# Shaping a minibinder for sorting nexin 10

The target is sorting nexin 10: MLLQEFVTVLVRDPRIQKEDFWHSYIDYEVFVHTDSMCFTRKTSCVRRRFREFVWLRQRLQSNAALIQLPELPSKTPLFNINNPSHVEHRRQGLQEFLEKILQDALLLSDSRLHLFLQTQLSPEDMEACVSGHTKYSVFDAIHQFASLNRRFPIEQKERKKGEN

The starting minibinder is: MKKLFTEEEFKELRRLFKKLKIKDSDYFFDNLLFQNKAYREYGIPISKPFIEAYEQLKKLAKK

Computed backbone of the complex, before any changes:
Amino acid sequence: MLLQEFVTVLVRDPRIQKEDFWHSYIDYEVFVHTDSMCFTRKTSCVRRRFREFVWLRQRLQSNAALIQLPELPSKTPLFNINNPSHVEHRRQGLQEFLEKILQDALLLSDSRLHLFLQTQLSPEDMEACVSGHTKYSVFDAIHQFASLNRRFPIEQKERKKGEN
Amino acid sequence: MKKLFTEEEFKELRRLFKKLKIKDSDYFFDNLLFQNKAYREYGIPISKPFIEAYEQLKKLAKK
Repeated sequence: MLLQEFVTVLVRDPRIQKEDFWHSYIDYEVFVHTDSMCFTRKTSCVRRRFREFVWLRQRLQSNAALIQLPELPSKTPLFNINNPSHVEHRRQGLQEFLEKILQDALLLSDSRLHLFLQTQLSPEDMEACVSGHTKYSVFDAIHQFASLNRRFPIEQKERKKGEN
Repeated sequence: MKKLFTEEEFKELRRLFKKLKIKDSDYFFDNLLFQNKAYREYGIPISKPFIEAYEQLKKLAKK
């Protein structure tokens, strides 16, 4: 009898965000749901912008030079951030990119992939973690976010010292 | 069905990662150690992707 693990990844819920007063970008929810023991969390939900996907692909290729990676959707900036057709096309391409990545067993060993999918760390912080420049391991980083101790859940940022 | 990775297999995996110049290996080994522990405590065998990754690494290293 073959035991079949499942891994579901969705790139969804594009939202326009403000980078600063004059600049906006789109980020996407990256949702993972899985029963695979390759993943630290069975469910995770983070937000990522297109530039972070570009960073991920570059780092995955640098770490596994002998593997051919799937392509990202066009890098051409969205001409009109309010054009739903362009946003949806990019969203779909990003989902397909991750779906193909998750089909490769060796890519599933890559630390940056797991940090990207299951933590809200920036690329800079993910690099620090992988390079050993933090006090925590990759595995610890994912657990820290997944199991945020009770002192952090209130870091909805007005109850850092909440009553409970 | 593979129950766990032995110390010899861990040493071989580290050798393969080094030979192939794959520098980022901490998550792989931390997770694999966790899965060995899950086998010892609960009888849960190693997840298929780790077995497949091991085979891929061996194949790549023969080039």

All structures and outcomes here come from computer prediction, and none has been measured.

## Around the target's M37 and C38

Trial 1 is F50->Y. In the starting design, our first baseline, F50 sits on the binder's helix 3 and rests against target C38. What happens to binding when its ring gains a hydroxyl?

Prediction: Binding increases, and F50->Y joins the baseline.

Y50 rests against C38 just as phenylalanine does. The hydroxyl may suit a partly exposed ring, but the contacts show no clear reason for the gain.

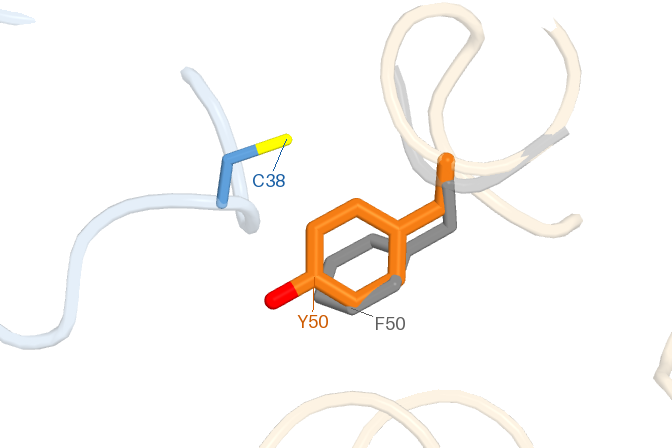
F50->Y beside target C38, with the old side chain in gray, the new one in orange and the target in blue. These views use one predicted model apiece and draw its polar contacts as dashes; the description keeps to bonds found in a majority of the models.

Trial 2 is Q35->K, on the binder's helix 2, where the glutamine lies against target M37. What is the consequence for binding?

Prediction: Greatly reduced binding. The baseline keeps Q35.

The variant has no reliable placement on the target, so its contacts cannot be read. Glutamine's neutral amide, which hydrogen bonds to the M37 backbone in the starting design, may fit this target loop better than a longer, charged side chain.

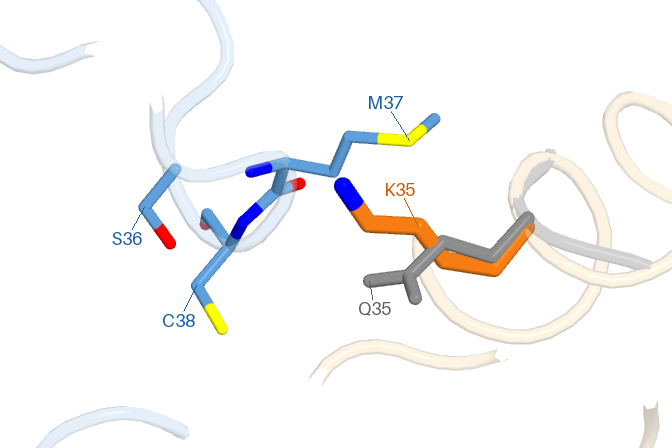
Q35->K, with the variant laid onto the earlier design's pose, near target S36, M37 and C38.

## The target's L106 and the M37 loop

Trial 3 is Q56->F, replacing a helix 3 glutamine that leans on target L106. Does an aromatic ring here improve binding?

Prediction: No, it is a regression, and Q56 stays.

F56 still touches L106, and binder I22 now does too, but binder F34 loses touch with target F139. The site may be too exposed to reward a large hydrophobic ring, despite the neighboring leucine.

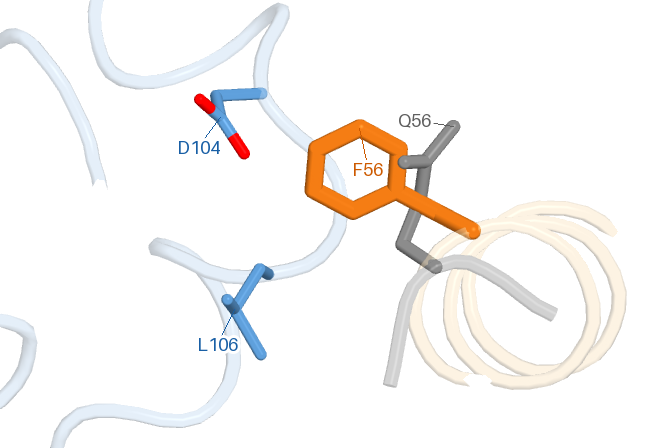
Q56->F beside target D104 and L106.

Trial 4, Q35->G, removes the helix 2 side chain that lies against target M37. What happens to binding?

Prediction: Binding falls sharply, so the baseline is unchanged.

As with lysine, no trustworthy bound arrangement emerges. Glycine has nothing to lay against M37 and tends to loosen helices. Since a long side chain and an absent one both fare badly, glutamine's particular shape and polarity probably matter.

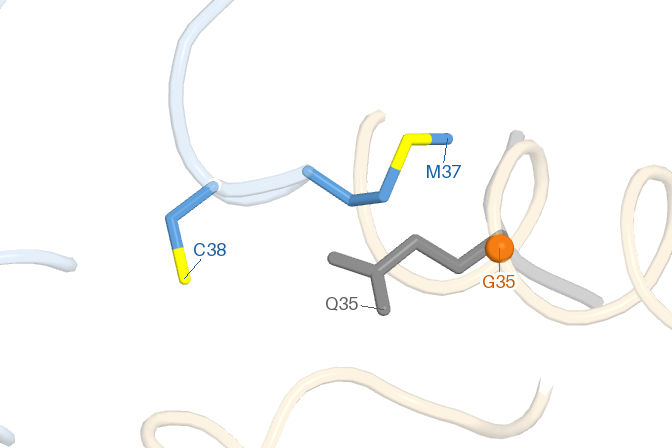
Q35->G beside target M37 and C38.

## From the target's N63 to C38 and L108

Trial 5 is I22->V, which trims a carbon from a residue in the loop between binder helices 1 and 2. The isoleucine touches target N63. How does the swap affect binding?

Prediction: Reduced binding. I22 remains.

V22 only grazes N63. Binder F17 gains contact with target L106, and binder Q56 hydrogen bonds to that residue's backbone, but these additions apparently do not make up for valine's shorter reach.

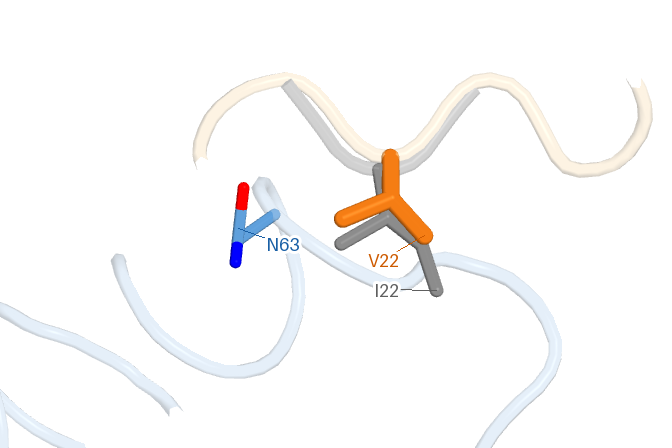
I22->V beside target N63.

Trial 6 is P49->I, near the start of the binder's helix 3. The proline sits against target C38 and L108. Is isoleucine an improvement?

Prediction: Yes, a large one. The baseline now carries P49->I/F50->Y.

I49 keeps those contacts and also reaches target A105, suggesting that its branched side chain fills this hydrophobic patch more fully. Elsewhere, binder I22 meets target L106. Binder D24 switches to using its own backbone to hydrogen bond with target S111, and gives up its bond to target N63.

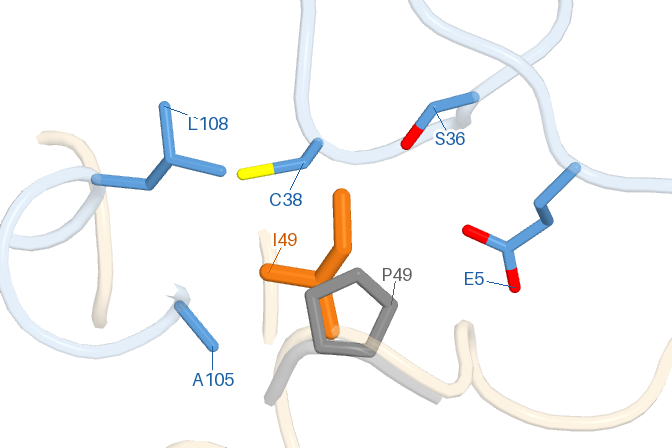
P49->I among target E5, S36, C38, A105 and L108.

## The target's T40 and E5

Trial 7 is Y27->F, on the binder's helix 2. The tyrosine hydrogen bonds to the side chain and backbone of target T40, while its own backbone bonds to target S111. Its ring nestles among target H114, V138, F139 and I142. What happens to binding without the hydroxyl?

Prediction: Binding decreases, and the baseline keeps Y27.

F27 touches S111, H114, V138 and I142, but its hydrogen bonds and the F139 contact are gone. The site seems to favor a ring that also carries a polar tip for T40.

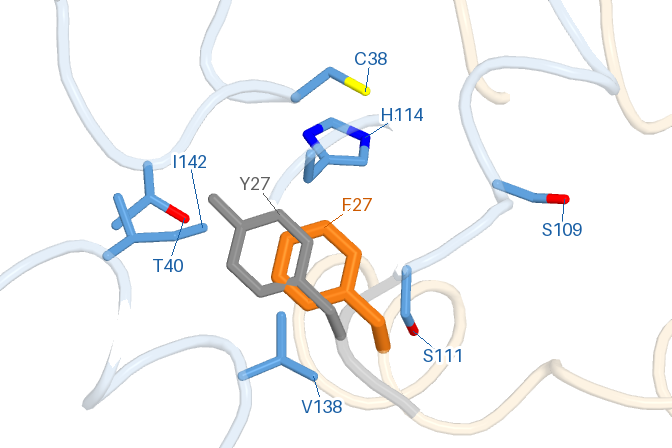
Y27->F among target residues including T40, S111, H114, V138 and I142.

Trial 8 is S47->Y, in the binder loop leading into helix 3. The serine hydrogen bonds to target E5. What does the swap mean for binding?

Prediction: Much weaker binding. S47 stays.

This variant cannot be placed on the target with confidence. Both residues have a hydroxyl, but tyrosine holds it much farther from the backbone, and its ring may not fit where serine does.

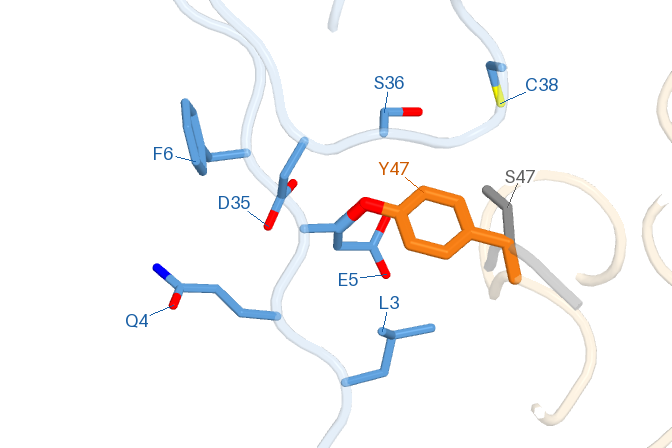
S47->Y near target residues including Q4, E5, F6, S36 and C38.

## Near the target's N63 and L66

Trial 9 is K21->R, at a binder loop position that only brushes target N63. Does exchanging one positive side chain for another improve binding?

Prediction: No, binding is worse, and K21 is retained.

R21 makes just as little contact. Binder D24 returns to its starting hydrogen bonds with target N63 and S111 and loses touch with target V130, but nothing at position 21 itself explains the decline.

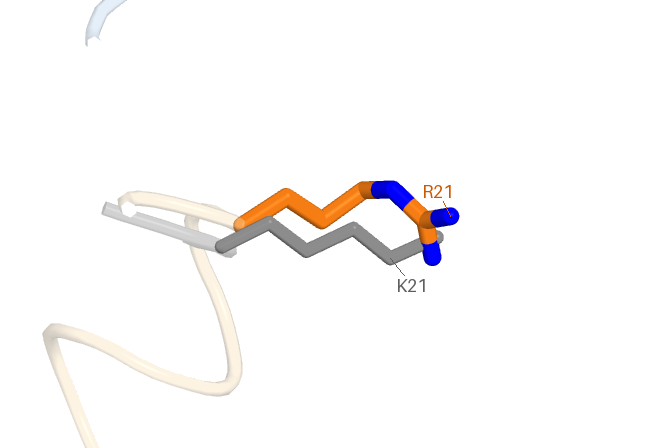
K21->R, with no target residue close enough to be drawn.

Trial 10 is L60->F, near the end of the binder's helix 3, where leucine meets target L66. What happens to binding with a bigger hydrophobic residue?

Prediction: Binding decreases, so L60 stays.

F60 touches target I67 and L106 as well as L66, and binder N31 gains a hydrogen bond to the backbone of target M37. These contacts do not explain the loss, but they show that touching more of the target need not mean fitting it better.

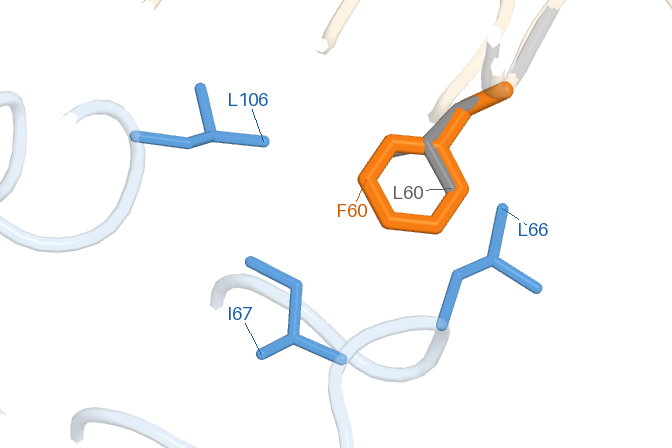
L60->F beside target L66, I67 and L106.

## The surfaces flanking the target's C38

Trial 11 is I49->F. This helix 3 isoleucine covers target C38, A105 and L108. What is the effect on binding of putting a ring there?

Prediction: Reduced binding. The baseline keeps I49.

F49 holds the same contacts and extends to target E5 and V7, while binder D24 loses its salt bridge to target R112. Taken with proline, this suggests a preferred size and shape: isoleucine fills the patch, whereas phenylalanine may overfill it and nudge the binder.

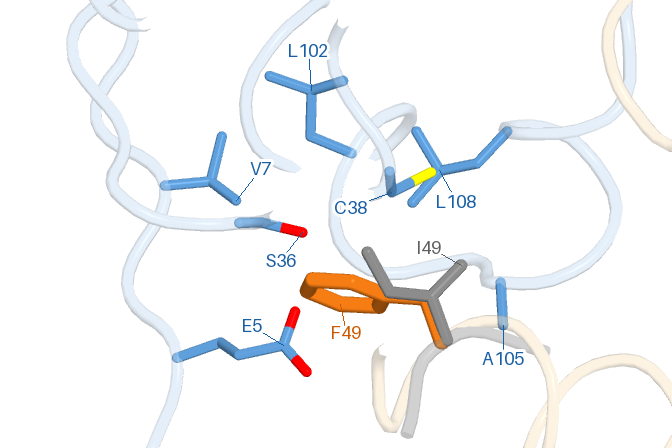
I49->F among target residues including E5, V7, C38, A105 and L108.

Trial 12 is Y27->R. The binder's tyrosine hydrogen bonds to target T40 and S111 and sets its ring against H114, V138, F139 and I142. Is arginine an improvement?

Prediction: No, it is a large regression. Y27 remains.

R27 hydrogen bonds to target T40, H114 and the C38 backbone, and lies against S109 and H114. However, it leaves the hydrophobic V138, F139 and I142. Phenylalanine keeps most of that packing and suffers less, so polar contacts seem a poor substitute for the ring.

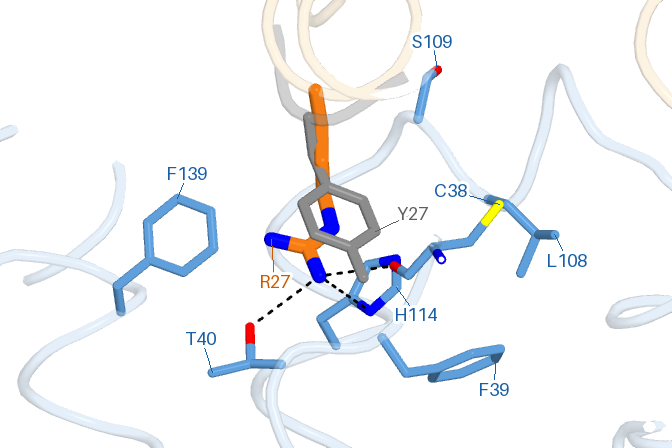
Y27->R, with the old binder laid onto the new pose, near target C38, T40, S109, H114 and F139.

## Along the binder's helix 3

Trial 13 is L57->M, where the binder's leucine presses against target L106. What happens to binding with an unbranched side chain?

Prediction: Binding goes down, and L57 stays.

M57 still meets L106, while binder D24 rearranges its bonds to target S111 and loses contact with target V130. Methionine is more flexible than leucine and may pay more to settle into the same contact.

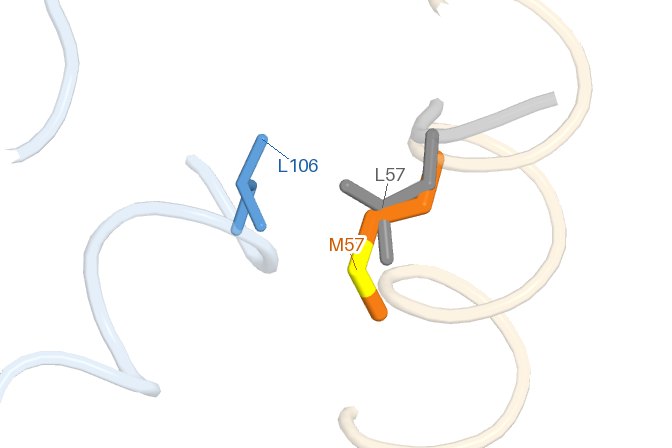
L57->M beside target L106.

Trial 14 is Q56->R. In the current baseline, the binder's glutamine hydrogen bonds to the backbone of target L106. How does a positive charge here affect binding?

Prediction: Weaker binding. The baseline holds on to Q56.

R56 forms a salt bridge with target D104 and touches L106, but no longer bonds to its backbone. Binder D24 also loses its salt bridge to target R112. The new charge pair is apparently worth less than what it displaces.

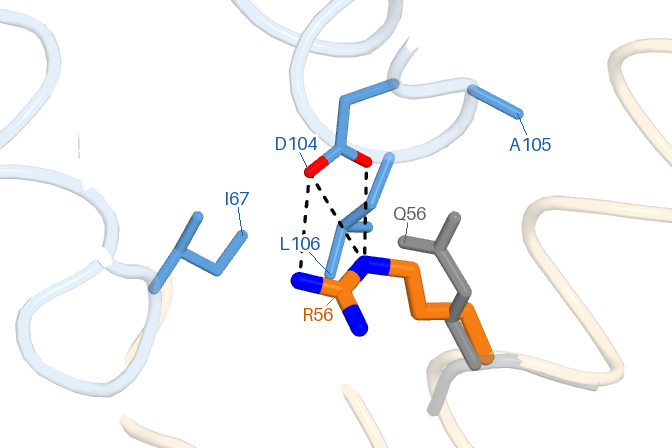
Q56->R near target I67, D104, A105 and L106.

Trial 15 is K48->S, at the start of helix 3. The binder's lysine lies along target E5 and hydrogen bonds to it through its own backbone. Does serine improve binding?

Prediction: No, binding is far worse, and K48 is kept.

S48 preserves the backbone bond but no longer lies along E5, and binder D24 again shifts its bonds and lets go of target V130. Lysine's long side chain probably matters, perhaps helped by its positive charge near the glutamate.

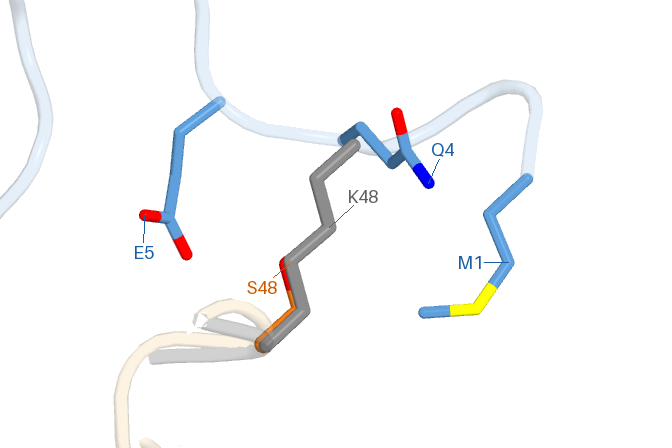
K48->S beside target M1, Q4 and E5.

Trial 16 is Q56->E, which puts an acid in place of the binder amide that bonds to the backbone of target L106. What happens to binding?

Prediction: Binding decreases, leaving the baseline as it is.

E56 touches L106 and is still modelled with the backbone bond, but its negative charge sits close to target D104, where repulsion is likely. With phenylalanine and arginine also falling short, this position appears to prefer a neutral, polar side chain.

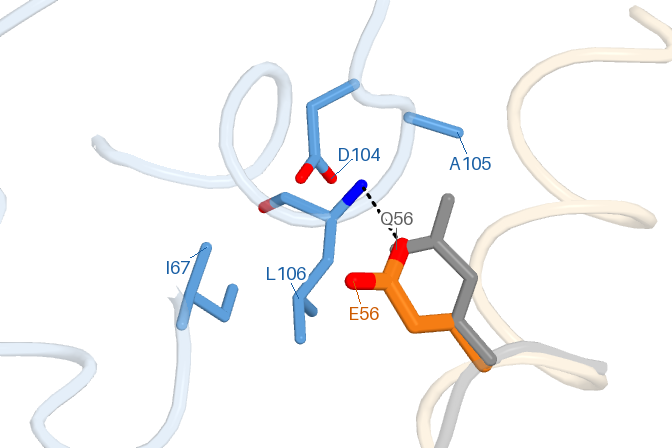
Q56->E near target I67, D104, A105 and L106.

Trial 17 is L57->I, which moves the branch point of the binder side chain resting on target L106. What is the consequence for binding?

Prediction: Essentially unaltered binding. The baseline keeps L57.

I57 still touches L106. Binder F17 and Q56 also settle against it, and binder S47 bonds to target S36. Meanwhile, binder F34 and L60 lose touch with target M37 and L66, respectively. These changes may cancel out, and either branched isomer seems to serve here.

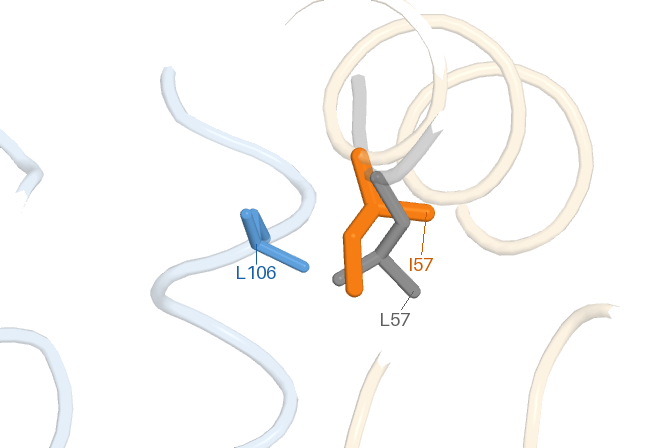
L57->I beside target L106.

## The whole interface

The best design is P49->I/F50->Y, which has a confidently modelled interface and is predicted to bind far better than the starting design.

Its sequence is: MKKLFTEEEFKELRRLFKKLKIKDSDYFFDNLLFQNKAYREYGIPISKIYIEAYEQLKKLAKK

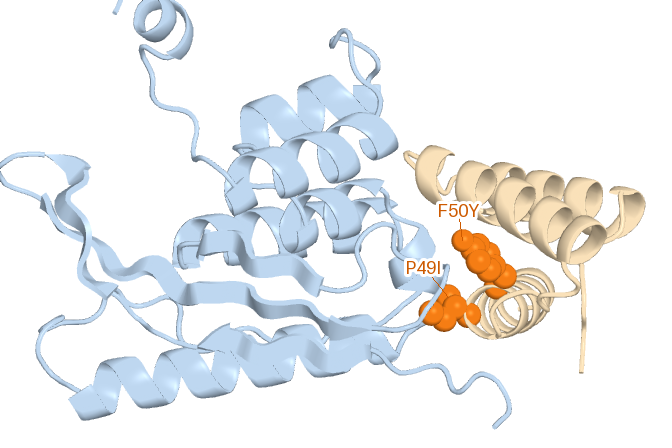
The whole final complex, with the target in pale blue, the binder in pale orange and the side chains changed by P49->I/F50->Y as orange spheres.

On the binder's helix 2, the predictions favor tyrosine at 27, with a ring for target H114, V138, F139 and I142 and a hydroxyl for T40. They also favor glutamine at 35, against target M37.

On helix 3, they favor a medium, branched hydrophobic residue at 49, where isoleucine covers target C38, A105 and L108, with tyrosine beside it at 50. Target L106 is best met by neutral glutamine at 56 and leucine or isoleucine at 57, and target L66 by leucine at 60.

In and beside the binder's loops, small, polar S47 and long, positive K48 suit target E5. K21 and I22 fare better than their close substitutes. Binder D24 links to target S111 and R112, though no swap tests it directly.

The predictions weigh most heavily against arginine at binder position 27, lysine or glycine at 35, tyrosine at 47 and serine at 48. They also disfavor phenylalanine at 27, 49, 56 or 60, methionine at 57 and either charge at 56. Overall, they favor side chains that fit closely and preserve the existing hydrogen bonds over those that simply reach more of the target.